# Reading an Antibody Interface on a Phage Connector Protein

Target, phage gp6-like head-tail connector protein from *Fructilactobacillus fructivorans*: MPELNDFKDTIKVLGNDEDSLLQGYLNVAEANVQNAVGSNVPGFFERDEIRDAYNICVYSLAGAFYTYRIALSDTPTYDVSFTYKSLIGFMRSKYDVLESEQNEDDDNG

Starting antibody, VH then VL, each chain numbered in sequence from its first residue: VH: QVQLQESGAEVMKPGASVKISCKATGYSFLFDFYEWVKQRPGHGLEWIGEIDTLIGSTYYNEKFKGKATFTADTSSNTAYMQLSSLTSEDSAVYYCARDWPLSQYWGQGTTLTVSS VL: DIELTQSPATLSVTPGDSVSLSCRASQSVEYNIHWYQQKSHESPRLLIKYRKLRASGIPSRFSGSGSGTDFTLSINSVETEDFGMYFCQQWDGFVSTFGGGTKLEIK

Computed backbone of the complex, before any changes:
Amino acid sequence: MPELNDFKDTIKVLGNDEDSLLQGYLNVAEANVQNAVGSNVPGFFERDEIRDAYNICVYSLAGAFYTYRIALSDTPTYDVSFTYKSLIGFMRSKYDVLESEQNEDDDNG
Amino acid sequence: QVQLQESGAEVMKPGASVKISCKATGYSFLFDFYEWVKQRPGHGLEWIGEIDTLIGSTYYNEKFKGKATFTADTSSNTAYMQLSSLTSEDSAVYYCARDWPLSQYWGQGTTLTVSS
Amino acid sequence: DIELTQSPATLSVTPGDSVSLSCRASQSVEYNIHWYQQKSHESPRLLIKYRKLRASGIPSRFSGSGSGTDFTLSINSVETEDFGMYFCQQWDGFVSTFGGGTKLEIK
């Protein structure tokens, strides 16, 4: 699961002065990623095949928040958006299959 | 469930610009990808591009670079597409769509007519 | 960019017939093919997601199959409300593309 120290390593931030801010970005990023993928499959983001993609996705999005929090960057956001979108797409494809199987079992009784 | 309401039909002169809006209502997360799609009579669906309203990133089909510009106002849950330098080729129905990577939610379409 | 080629362009059938609509991708999209229906004067409607998963509320007469580059939408026993346009779509992480569509019309 996403952790502050791993996030700090990902974006190469040293020290603890910004810990509350960075934790806030992680919390918002988690909420956004989970909303984009879905919430009706219990334990989905803790699955072995999903967990690493989820963590990287959250760190990529939270890193974008950190980079652009004060002023717009002249640097294109292309690579961050591509990573974040690609991982949401991967997770969503797995999520939709599992959710469909769950619903079909209920419908078939 | 999300509902997408587009702005009303427009009749414009060549050379003008138009801004089409797409307002999301119902329960929805504020941040998503809005897809824009063009449909001319006798032509299929053409993907124009998208805006990621979380970080403001835009992606355009090369055919529409310089023609279309995307913006969004997250406080009103509304995405916008501006079309510039209108010609008769821009006469079409324009759709917005949401729930990436699929397009599950579609607006009702905005008919744009460009005539002299 | 990935091209999607749909065939046939027009398919004329009688209600009750079973039909198959083809979508071919210029390169592998694995199972990231989605199918939409569009009736006259309406917005597109998602039918099939990820090659084979029916969207909510879609009748069981609609099914999808295929993999890699060749995909099929099947309609078992066409009903009168099924006439209209059918589009396939893919997204490659950046760019979305649609097929040219197949018109399903009454014979």

Every structure and every outcome here is computed by a structure prediction model; none has been tested at the bench.

## The edge of CDR-H2, with CDR-H3 and CDR-L2

The starting design is the current lead. What happens if VH Y59R/VH D99Q is made? Y59, in CDR-H2, only grazes the target's F82. D99, in CDR-H3, forms a salt bridge with the target's R92.

The modelled interaction gets much weaker, and the current lead stays. The model offers no trustworthy placement for R59 or Q99, so new contacts cannot be read. One likely cost is the negative charge at 99, since neutral glutamine cannot pair with R92 as aspartate does. The two changes came together, though, so the blame cannot be divided.

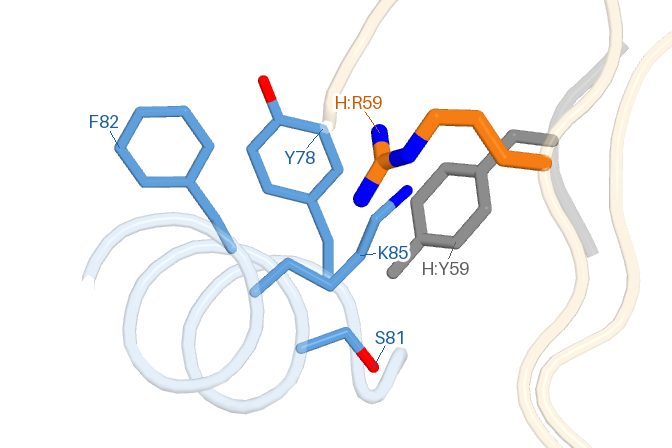
VH Y59R laid onto the earlier design's pose, with the old side chain in gray, the new one in orange and the target's Y78, S81, F82 and K85 in blue. The close-ups each come from a single predicted structure, whose polar contacts are dashed; the text counts only contacts that most of the models share.

How does VH D52Y/VL Y50L fare? D52, in CDR-H2, lies at the margin of the target's S81 and Y84. VL Y50, in CDR-L2, packs against the target's S93 and D96.

This pair also scores far below the current lead, which is kept. Neither new residue has a reliable modelled position. Leucine lacks tyrosine's ring and hydroxyl, which may matter beside polar S93 and D96, but D52Y could equally be responsible.

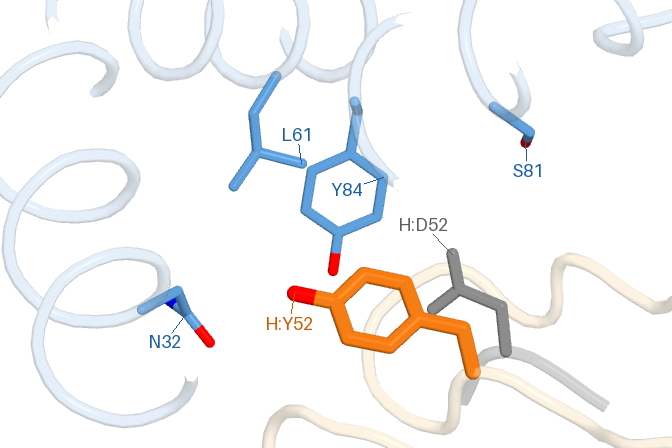
VH D52Y laid onto the earlier design's pose, near the target's N32, L61, S81 and Y84.

## CDR-H1, CDR-H3 and the tip of CDR-H2

Two aromatic residues change in the next step, VH F29Q/VH W100Q. F29, in CDR-H1, packs on the target's N32 and N35. W100, in CDR-H3, lies over the target's K85, I88 and G89. Can glutamine stand in for both?

Not according to the model: the pair scores below the current lead and is dropped. Its pose is too uncertain to show what the glutamines touch. Swapping two large rings for polar chains at once removes much nonpolar surface, a plausible cost, but the step cannot say which position matters more.

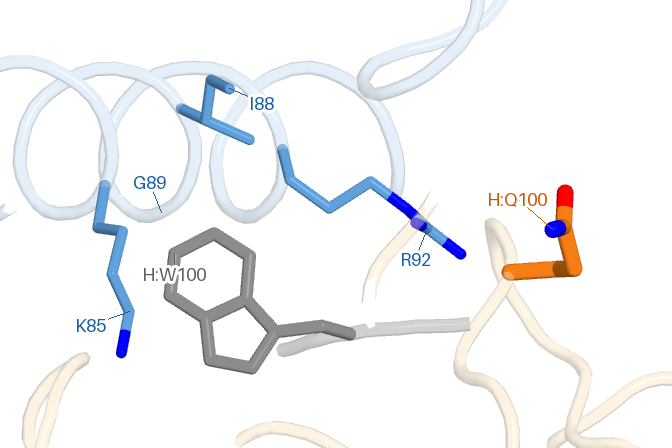
VH W100Q laid onto the earlier design's pose, near the target's K85, I88, G89 and R92.

Now consider VH L54Y/VL Y31N. L54, in CDR-H2, packs on the target's L61 and F65. VL Y31, in CDR-L1, hydrogen-bonds to the target's K94. Is the exchange worthwhile?

The modelled interaction gets stronger, and both changes are carried forward. Y54 packs on the target's F65 and Y68, while VL N31 has no steady contact, so the bond to K94 is gone. Nearby, VH L30 now packs on F65 and its backbone hydrogen-bonds to N32; VH F31 reaches F65 too. A ring at 54 probably suits these two aromatic target residues, though the gain belongs to the pair.

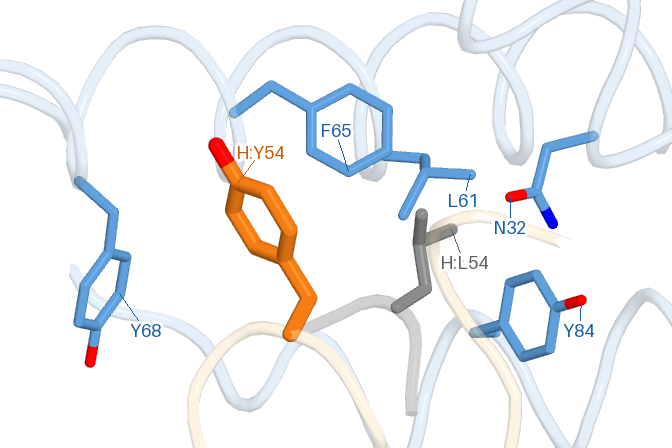
VH L54Y near the target's N32, L61, F65, Y68 and Y84.

## CDR-H3 beside the light chain

With Y54 and VL N31 in place, what does VH D99N/VL W91F do? D99 still holds its salt bridge with the target's R92. VL W91, in CDR-L3, makes only marginal contact with the target's K85.

Far below the current lead is where this one scores, so the lead is unchanged. No dependable pose shows the new contacts. Asparagine is close to aspartate in size but carries no charge, so losing the attraction to R92 is again a reasonable suspect. W91F remains an untested alternative.

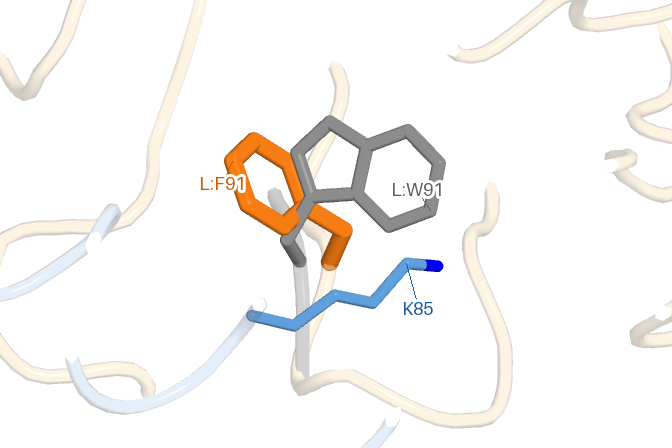
VL W91F laid onto the earlier design's pose, near the target's K85.

Suppose the step is VH W100D/VL L53V. W100 packs on the target's K85, I88 and G89; VL L53, in CDR-L2, packs on the target's D96 and V97. One change swaps a bulky ring for a small acid, the other trims a nonpolar side chain. What follows?

The modelled interaction gets much weaker, and neither change is kept. Since the model cannot settle the new side chains, the contacts do not explain so large a drop, nor which change drives it.

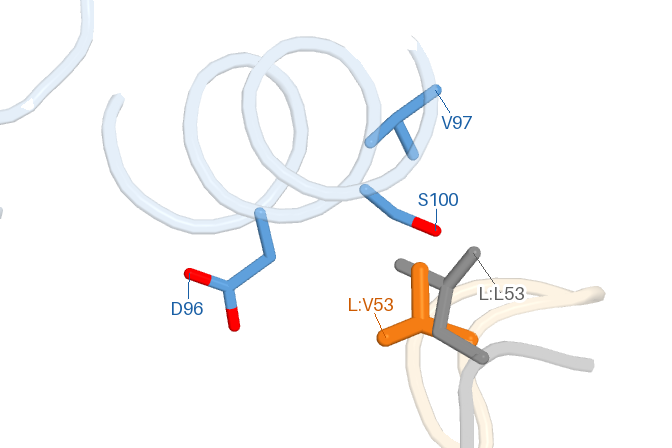
VL L53V near the target's D96, V97 and S100.

## CDR-H2 over the target's helices

VH S28T/VH I55F comes next. S28, in CDR-H1, has no steady target contact. I55, beside Y54 in CDR-H2, packs on the target's Y68. Would a larger, aromatic residue at 55 find room?

It does in the model: the pair scores above the current lead and replaces it. F55 packs on the target's A64, F65, Y68 and T77, and VH S57 gains a hydrogen bond to T77, although VH F31 no longer packs on F65. T28 still touches nothing steadily. The wider nonpolar contact of F55 is the likeliest source of the gain, but S28T was not separated from it.

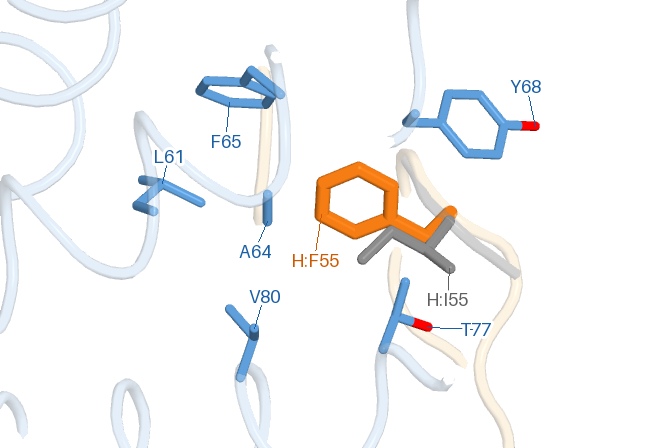
VH I55F near the target's L61, A64, F65, Y68, T77 and V80.

Could a polar residue do the same job? The step is VH F55Q/VH L102Y. F55 has the four packing partners just described, while L102, in CDR-H3, only skims the target's R92 and D96.

The answer is a weaker modelled interaction, and F55 and L102 stay. Q55 makes only slight contacts, with A64, Y68, Y78, D79 and V80, and S57 loses its bond to T77. Meanwhile Y102 gains hydrogen bonds to R92 and D96 and packs on R92, and F31 packs on F65 and V80. VH D52 also comes near the target's D79, a like charge. Glutamine's poor fit to a largely nonpolar patch probably outweighs the gains at 102.

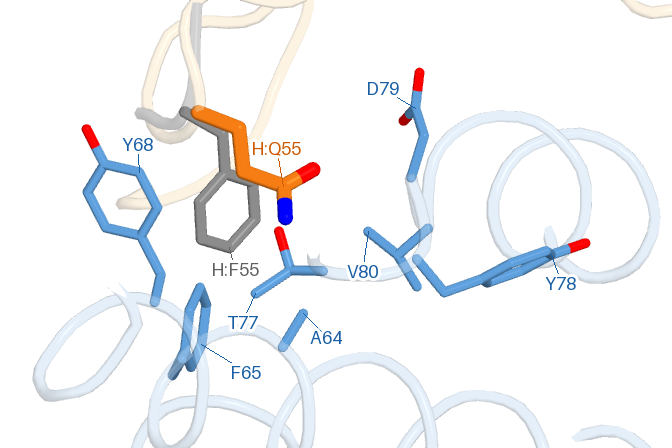
VH F55Q near the target's A64, F65, Y68, T77, Y78, D79 and V80.

## CDR-H1 and the light-chain loops

Position 29 returns in VH F29N/VL S96Y. F29 now packs on the target's N32, N35 and A36. VL S96, in CDR-L3, has no steady target contact. Does a small polar residue suit position 29?

This step scores above the current lead, and both changes are carried forward. The N29 side chain hydrogen-bonds to the backbone of N32 and to N35, and also packs on N32. VL Y96 finds no steady partner, and S57 again loses its bond to T77. An amide facing two target asparagines is a sensible match. The earlier F29Q does not contradict this, because it came with W100Q, but nor is F29N isolated here.

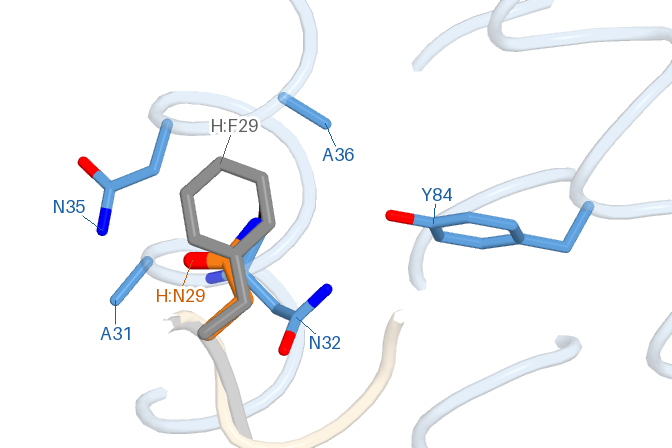
VH F29N near the target's A31, N32, N35, A36 and Y84.

What of two light-chain changes, VL N32H/VL L53V? N32, in CDR-L1, touches nothing steadily, and L53 packs on the target's D96 and V97.

The outcome is level with the current lead, which stays as it is. H32 now packs on the target's S93, and V53 keeps D96 and V97 while adding S100. Valine is still nonpolar, which may be enough here; the added contacts bring no clear predicted benefit.

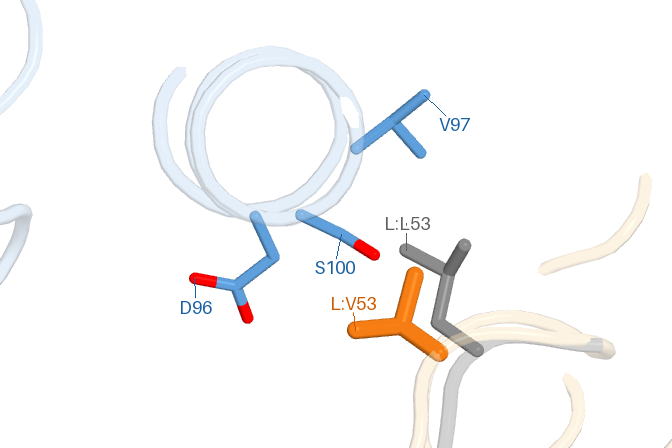
VL L53V near the target's D96, V97 and S100.

## Position 31 of CDR-H1

Does the aromatic ring at 31 matter? Take VH F31I/VH S57G. F31 packs on the target's L61 and Y84, and its backbone hydrogen-bonds to N32. S57, in CDR-H2, just brushes the target's Y78.

The modelled interaction gets much weaker, so the lead holds. I31 still packs on L61 and Y84, but the backbone bond to N32 is absent. N29 stops packing on N32, and VH F33 stops packing on Y84. D52's new hydrogen bond to S81 and F55's new contact with L61 do not compensate. Isoleucine's lack of a ring may weaken the fit, though S57G could contribute.

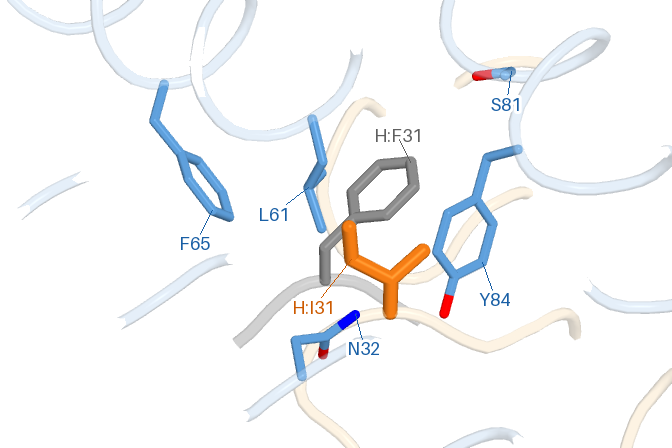
VH F31I near the target's N32, L61, F65, S81 and Y84.

The same change has a different companion in VH F31I/VL F94L. F94, in CDR-L3, packs on the target's F82. Does the new partner alter the result?

Again the pair scores below the current lead, though by less, and it is not adopted. I31 keeps L61 and Y84 and loses the backbone bond to N32, as before. L94 still packs on F82, and its backbone bonds to K85. D52 bonds to S81, and VH P101 packs on G89. Losing the ring at 31 is a fair suspicion across both steps, not a proven cause.

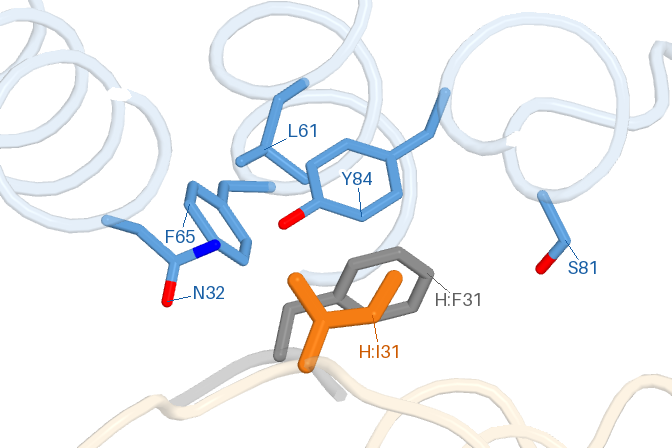
VH F31I near the target's N32, L61, F65, S81 and Y84.

## The turn of CDR-H2 and the light chain

Can an empty position be put to work? In VH G56R/VL N32H, neither G56, in CDR-H2, nor VL N32 has a steady target contact.

The two designs come out even, and the current lead is retained. R56 only brushes the target's Y68, H32 finds nothing steady, and S57 regains its bond to T77. Long as arginine is, it seems to find little to hold.

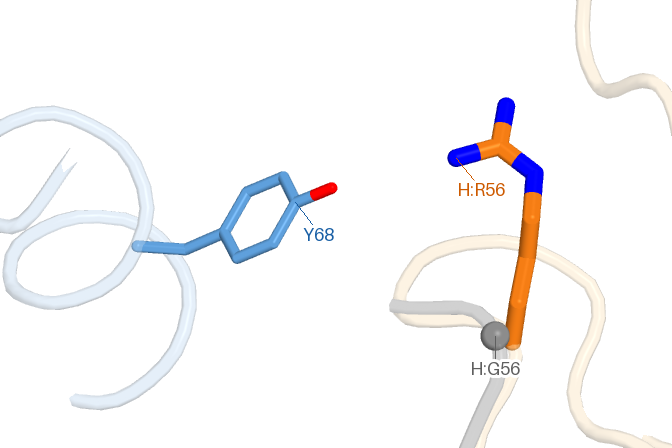
VH G56R near the target's Y68.

Would the arginine do better in VH G56R/VL L53V? G56 is still free of contacts, and L53 packs on D96 and V97.

There is no clear difference from the current lead, so nothing is carried forward. R56 now hydrogen-bonds to Y68, V53 holds both of its partners, and S57 bonds to T77. Why the extra bonds bring no predicted gain is not evident from the contacts.

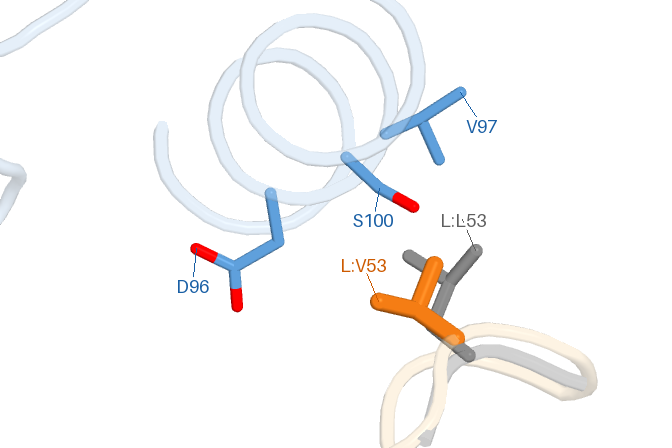
VL L53V near the target's D96, V97 and S100.

## The tip of CDR-H3

How much does W100 matter now? The step is VH W100D/VL N32H. W100 packs on the target's K85 and I88, and VL N32 still has no steady contact.

On a par with the current lead, the pair does not displace it. D100 barely meets R92, H32 barely meets G89 and S93, and P101 no longer packs on R92. Yet VH E35 forms a salt bridge with K85, VL Y96 hydrogen-bonds to K85, and VL W91 packs on S86. These new polar contacts may offset the lost ring.

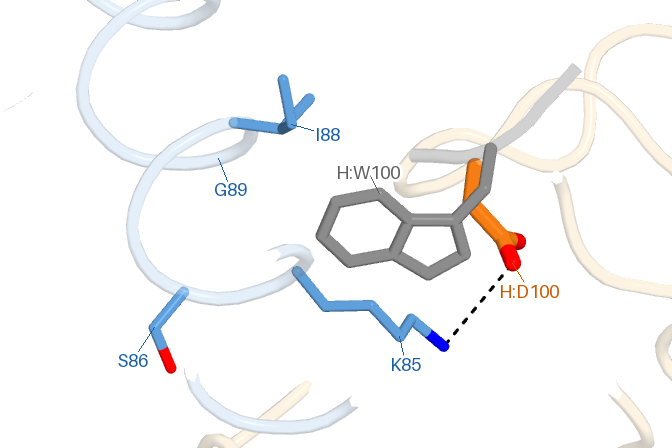
VH W100D near the target's K85, S86, I88 and G89.

And if aspartate at 100 is joined by a flexible nonpolar residue at 31, as in VH F31M/VH W100D? F31 has its backbone bond to N32 and its packing on L61 and Y84; W100 covers K85 and I88.

Once more the result is a tie, and the lead remains. M31 packs on L61, S81 and Y84, with backbone bonds to N32 and Y84. D100 packs on K85, forms a salt bridge with it, and makes a backbone bond to R92. E35 also pairs with K85, D52 bonds to S81, and S57 packs on Y78. Against that, F33 loses Y84 and VL F94 loses F82. New charge pairing with K85 plausibly balances the lost packing.

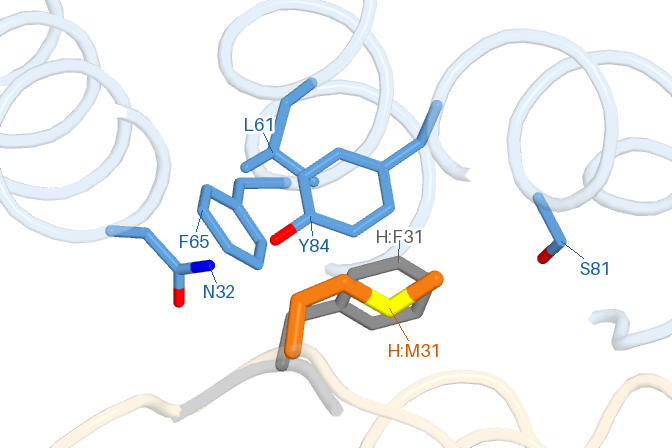
VH F31M near the target's N32, L61, F65, S81 and Y84.

The best design overall is therefore the one reached with VH F29N/VL S96Y. It also carries VH S28T, L54Y and I55F and VL Y31N, scores far above the start, and has a confidently predicted interface: VH: QVQLQESGAEVMKPGASVKISCKATGYTNLFDFYEWVKQRPGHGLEWIGEIDTYFGSTYYNEKFKGKATFTADTSSNTAYMQLSSLTSEDSAVYYCARDWPLSQYWGQGTTLTVSS VL: DIELTQSPATLSVTPGDSVSLSCRASQSVENNIHWYQQKSHESPRLLIKYRKLRASGIPSRFSGSGSGTDFTLSINSVETEDFGMYFCQQWDGFVYTFGGGTKLEIK

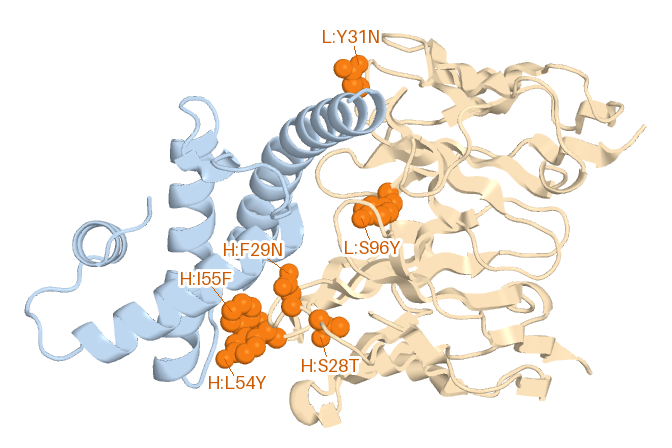
The whole final complex, with the target in pale blue, the binder in pale orange and the side chains that differ from the start as orange spheres.

## What this target wants from a binder

The predictions favor aromatic side chains at VH 54 and 55, where the target offers F65, Y68 and A64. Glutamine at 55 looks like a poor substitute. At VH 29, a small amide that can bond with N32 and N35 is favored, with some doubt because its partner change was never separated.

At VH 31, keep a side chain that packs on L61 and Y84 while the backbone holds N32. Phenylalanine does this, and methionine appears tolerated alongside W100D; isoleucine falls short in both of its pairings.

Around the target's K85 and R92, negative charge is worth having. E50 pairs with K85 in the final design, and both neutral replacements of D99 belong to pairs that score far lower, although D99's salt bridge is not among the final design's listed contacts. W100 supplies packing, but aspartate there draws level in the later lead, so its value depends on context.

On the light chain, K49 pairs with D96, Y50 packs on R92, S93 and D96, and F94 covers F82. Position 53 needs a modest nonpolar residue, and valine seems to serve about as well as leucine in the later lead. What the predictions advise against is putting polar chains over the F65 and Y68 patch, giving up acids near R92, or expecting every added contact to help.